Interviewer: The target is a muconolactone isomerase domain-containing protein: MKFLVIGHQTKAATEHRSQSNYLESSKEWVQTLKKNAKLESAYSFTDGGGLFIIDAASHEELTSILMSFPLSHLTKFSVQPLADFAATSDIIIEAIGGITDMHDHIFCK

The starting nanobody, numbered sequentially, is: QLQLVESGGGLVQAGGSMRLSCAASRNIRYDTMGWHRQAPGKQRELVAKILIDFPDYADSVKGRFTISRDNTKNTVYLQMNSLKVEDTAVYYCAARDNSRQRTYWGQGTQVTVSS

All structures and outcomes here come from computation, not from experiment.

Would I52L+S99T disrupt binding to the target?

Designer: No, it is predicted to enhance binding. In CDR2, L52 keeps isoleucine's contacts with target S64 and S68 and adds I65 on the same helix. In CDR3, T99 retains the backbone hydrogen bond to target Y22. The extra hydrophobic contact may help, though neither substitution is tested alone. Both carry forward.

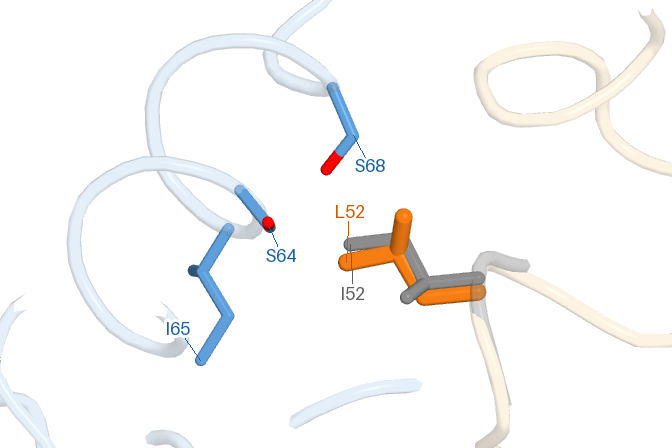
I52L beside target S64, I65 and S68, with the old side chain gray, the new one orange and target residues blue. Only one of the repeated predictions is pictured each time, with dashes for its possible hydrogen bonds; the text counts only contacts that most of the models share.

Interviewer: Should F54L+N98D bind worse than the best design so far?

Designer: Yes, it is expected to bind worse. In CDR2, the smaller L54 still meets target N36 and K38 but loses L33 and I65. In CDR3, D98 stays against target P70 and gains a hydrogen bond to S25, while binder Q101 loses its own. Binder L51 also leaves target L33, so thinner hydrophobic packing may be responsible.

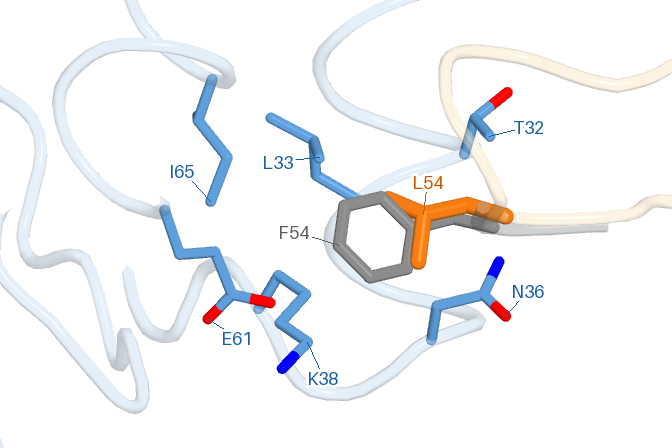
F54L near target L33, N36, K38 and I65.

Interviewer: After L51V+D56G, does the nanobody bind more or less avidly?

Designer: Far less avidly, by prediction, with no reliable placement on the target. Before the change, CDR2's L51 rests against target W29, T32 and L33, and binder D56 forms a salt bridge with target K35. Valine has less reach and glycine may loosen the loop; either could contribute.

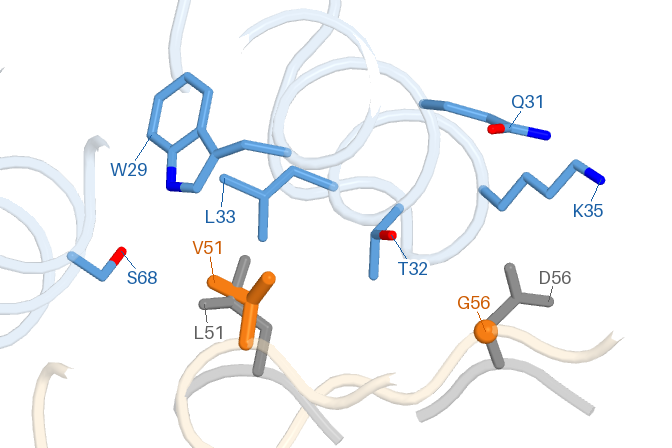
L51V+D56G near target W29, T32, L33 and K35.

Interviewer: True or false: Y30T+P55S would favor binding.

Designer: False; it is predicted to disfavor binding strongly, and the mutant's position is unresolved. CDR1's Y30 ordinarily lies across target S64, M67 and S68, while the backbone of CDR2's P55 hydrogen-bonds to target N36. Losing the aromatic surface, proline's rigidity or both could explain it.

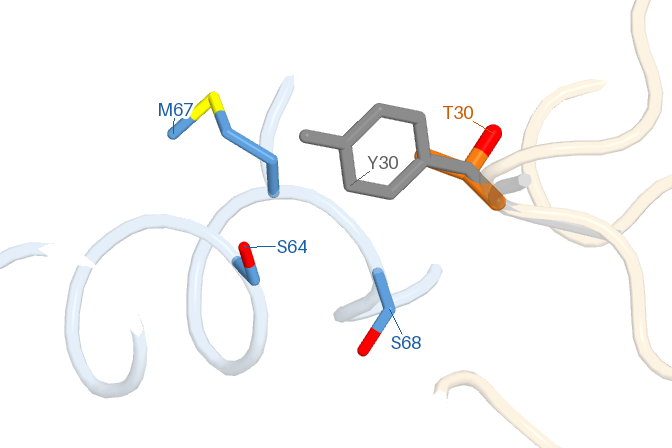
Y30T beside target S64, M67 and S68.

Interviewer: Does T99F make the nanobody bind better?

Designer: No, predicted binding stays about the same. F99 preserves the backbone bond to target Y22 and adds contact with H73, apparently to little benefit. The binder keeps T99.

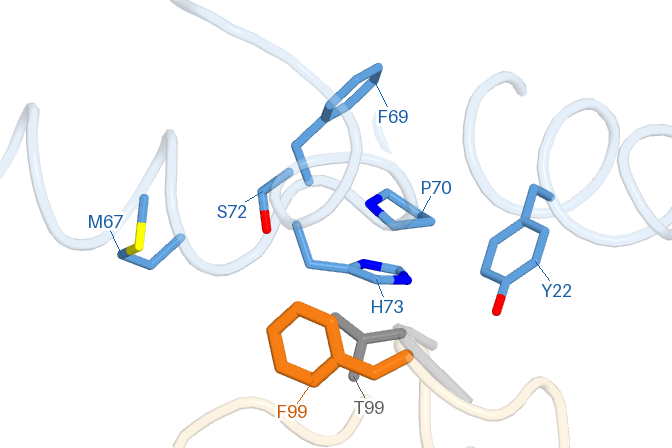
T99F near target Y22, P70 and H73.

Interviewer: Say whether F54D+P55N raises binding.

Designer: It doesn't; computed binding falls steeply, leaving no trustworthy complex. Aspartate would put a charge where phenylalanine covers the target's hydrophobic L33 and I65, and asparagine would free the backbone that bonds to target N36. Their effects can't be separated here.

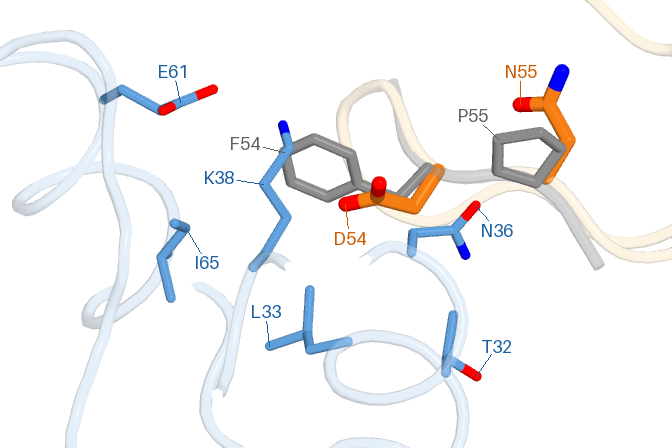
F54D+P55N near target L33, N36, K38 and I65.

Interviewer: Would P55A alone disrupt binding?

Designer: Yes, severe disruption is predicted, with no dependable bound structure. Proline's hydrogen bond to target N36 uses the backbone, which alanine also offers. I infer that the ring matters because it holds CDR2 in shape.

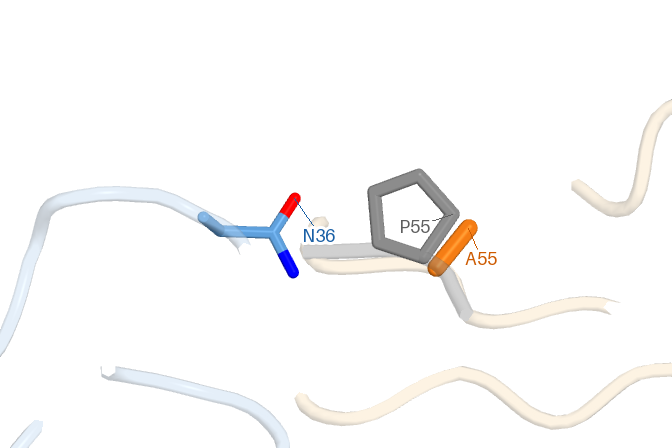
P55A beside target N36.

Interviewer: Should R96Y bind worse than the best design so far?

Designer: Yes, the prediction is worse. CDR3's R96 only grazes target S25, and tyrosine makes no lasting contact. Binder Q101 trades its hydrogen bond to target S25 for one to the Y22 backbone, and binder K49 gains a salt bridge with target E28. These mixed shifts don't clearly explain the loss.

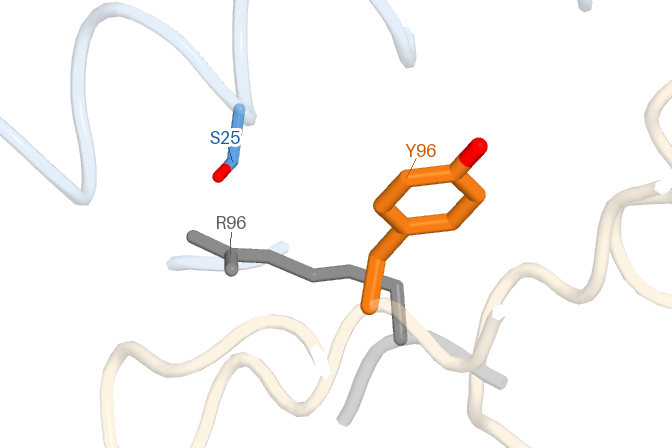
R96Y near target S25.

Interviewer: After Y30L, is binding more or less avid?

Designer: Apparently neither; modelled binding looks unchanged. Leucine gives up target S64 and S68 but keeps M67, suggesting that hydrophobic contact with the methionine is what counts. The binder retains Y30.

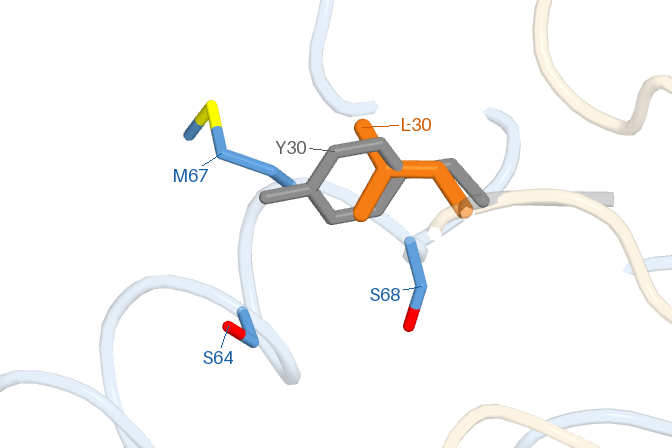
Y30L beside target S64, M67 and S68.

Interviewer: True or false: P55L would favor binding.

Designer: False; much weaker binding is expected, and the nanobody can't be placed with confidence. A larger hydrophobic side chain replaces proline no better than alanine does, which again points to backbone shape near target N36.

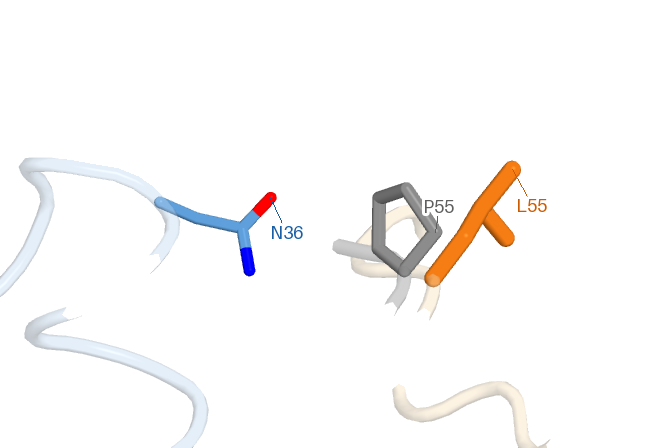
P55L beside target N36.

Interviewer: Does D56E improve binding?

Designer: No, it is predicted to bind worse. Glutamate keeps the charge but exchanges the salt bridge with target K35 for a hydrogen bond to T32. Binder F54 loses target I65, and binder P55 loses its bond to target N36, so the longer acid may displace the loop.

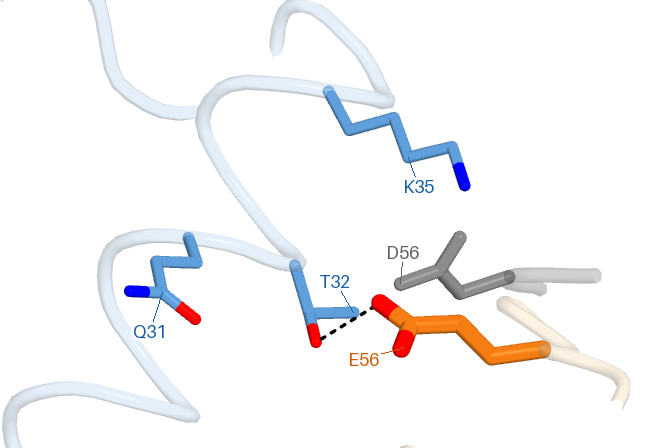
D56E near target Q31, T32 and K35.

Interviewer: Say whether Q101G raises binding.

Designer: It doesn't; it lowers predicted binding and leaves the complex uncertain. CDR3's Q101 sits against target N21 and Y22 and hydrogen-bonds to S25. Glycine has no side chain for either job, which probably accounts for the drop.

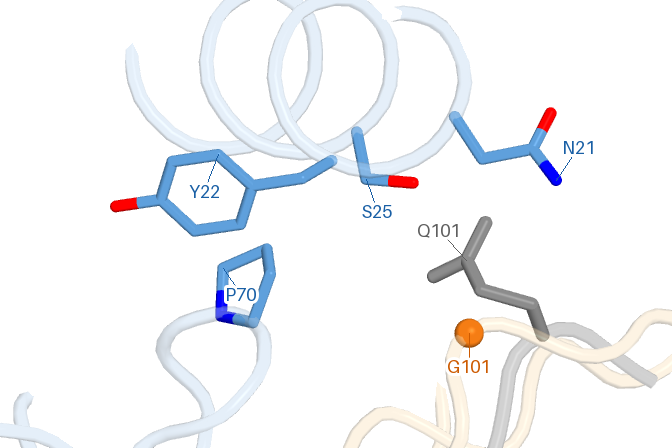
Q101G near target N21, Y22 and S25.

Interviewer: Would L52R+N98L disrupt binding?

Designer: Yes, modelled binding is badly disrupted, with no settled arrangement. Arginine would bring bulk and charge to leucine's place against target S64, I65 and S68, while position 98 loses its polar amide beside target P70. Either could be costly.

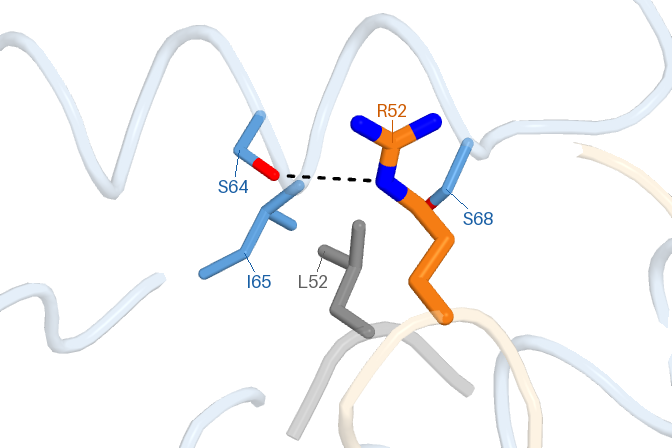
L52R beside target S64, I65 and S68.

Interviewer: Should L52F bind worse than the best design so far?

Designer: Yes, far worse by prediction, and no credible complex emerges. Phenylalanine is hydrophobic too, so the likely trouble is shape: the space along target S64, I65 and S68 seems to admit leucine or isoleucine but not a broad ring.

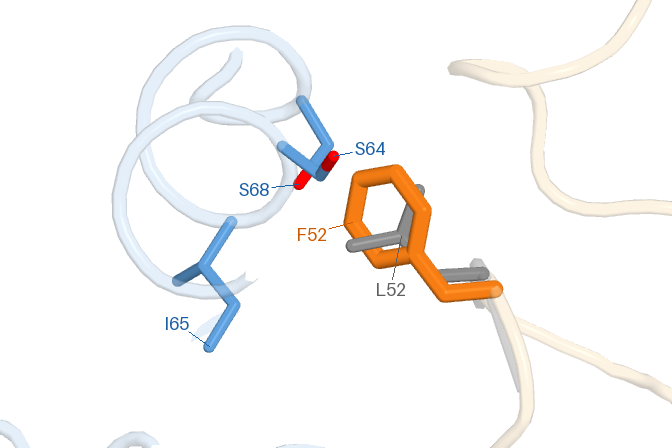
L52F beside target S64, I65 and S68.

Interviewer: After D56L, does the nanobody bind more or less avidly?

Designer: More avidly, the prediction suggests. Leucine gives up the salt bridge with target K35 and lies against Q31 and T32, so nonpolar packing may suit this helix better than an acid. Other contacts shift too: binder L51 gains target S68, binder N98 swaps target P70 for a hydrogen bond to the M67 backbone, and binder T99 loses its bond to target Y22. D56L carries forward.

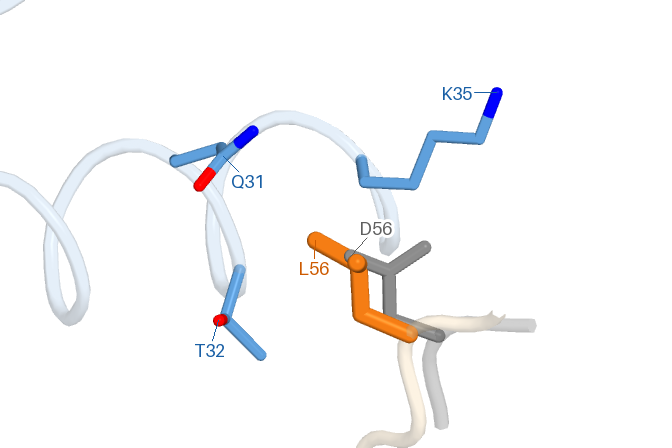
D56L near target Q31, T32 and K35.

Interviewer: True or false: relative to the best design so far, Y30H would favor binding.

Designer: False; it is expected to disfavor binding. Histidine holds none of tyrosine's contacts with target S64, M67 and S68 steadily, and CDR3's contacts rearrange. Since leucine is tolerated in the earlier design, histidine may be too polar for this spot.

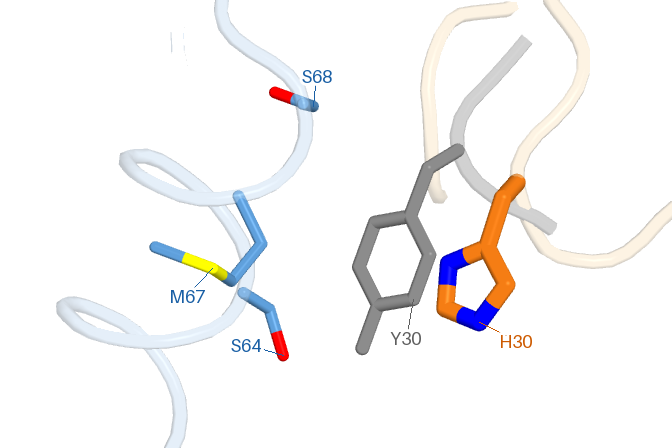
Y30H beside target S64, M67 and S68.

Interviewer: Does T99H make the nanobody bind better?

Designer: Yes, predicted binding goes up. Where threonine touches only target H73, histidine also meets P70 and hydrogen-bonds to S72 and the backbones of M67 and F69. The backbone bond to target Y22 returns, and binder N98 exchanges its bonds to target M67 and L71 for one to S25 and contact with P70. Histidine's ring nitrogens may supply what phenylalanine lacks, although that mutant still has D56. T99H is kept.

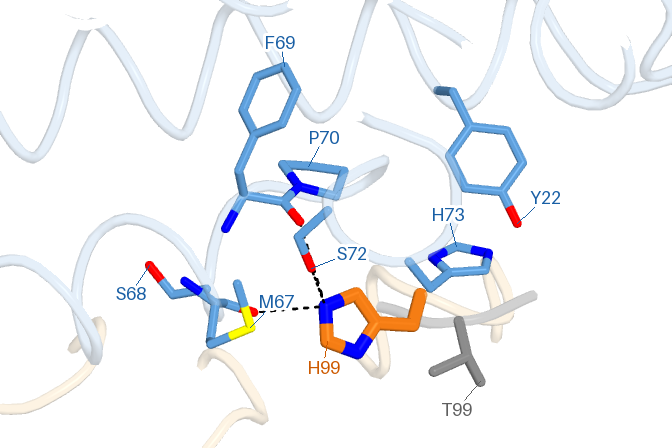
T99H among target Y22, M67, F69, P70, S72 and H73.

Interviewer: Say whether L51G+L52D raises binding.

Designer: It doesn't; computed binding drops sharply, with no reliable placement. Glycine removes the side chain covering target W29, T32 and L33, and aspartate would set a charge beside target I65. Together they probably strip away much of CDR2's hydrophobic grip.

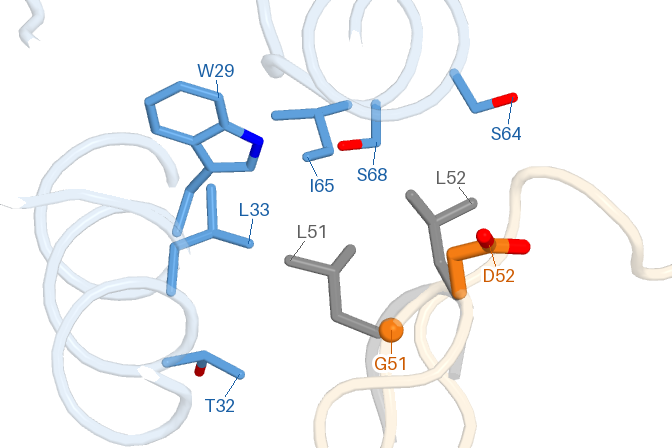
L51G+L52D laid onto the earlier design's pose, near target W29, T32, L33, S64, I65 and S68.

Interviewer: Which design is best overall?

Designer: The one carrying I52L+D56L+S99H relative to the start. It is predicted to bind far better than the starting nanobody, with moderate confidence in the modelled interface. Its sequence is: QLQLVESGGGLVQAGGSMRLSCAASRNIRYDTMGWHRQAPGKQRELVAKILLDFPLYADSVKGRFTISRDNTKNTVYLQMNSLKVEDTAVYYCAARDNHRQRTYWGQGTQVTVSS

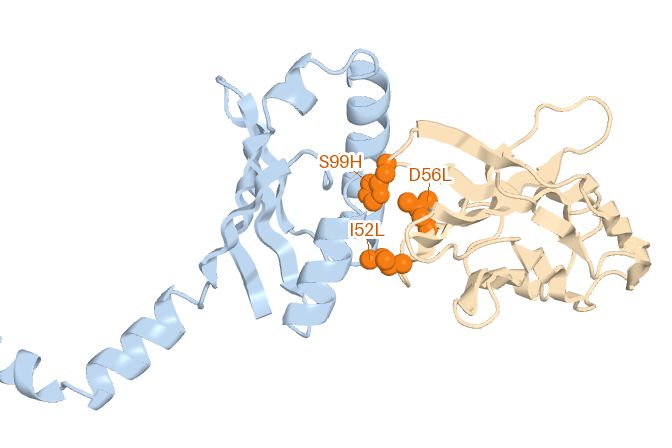
The final complex, with the target pale blue, the binder pale orange and side chains that differ from the start as orange spheres.

Interviewer: What does this target want from a binder?

Designer: The predictions favor a hydrophobic CDR2 against the target's helices: L51 on target W29, T32 and L33, L52 on target S64, I65 and S68, and F54 spanning target L33 and I65. They favor proline at 55, probably for loop shape, and leucine over either acid at 56, even at the cost of a salt bridge.

In CDR1, position 30 appears to need a side chain that can lie against target M67, as tyrosine and leucine do. CDR3 fares best with hydrogen bonds, from H99 to the target's stretch between M67 and S72, and from N98 and Q101 to target S25.

The predictions argue against replacing binder P55, putting a ring at 52, placing histidine at 30 or tyrosine at 96, and trimming Q101 to glycine. Shrinking 51 or 54 and adding charge at 52 or 54 also look unfavorable, though that evidence comes only from paired substitutions.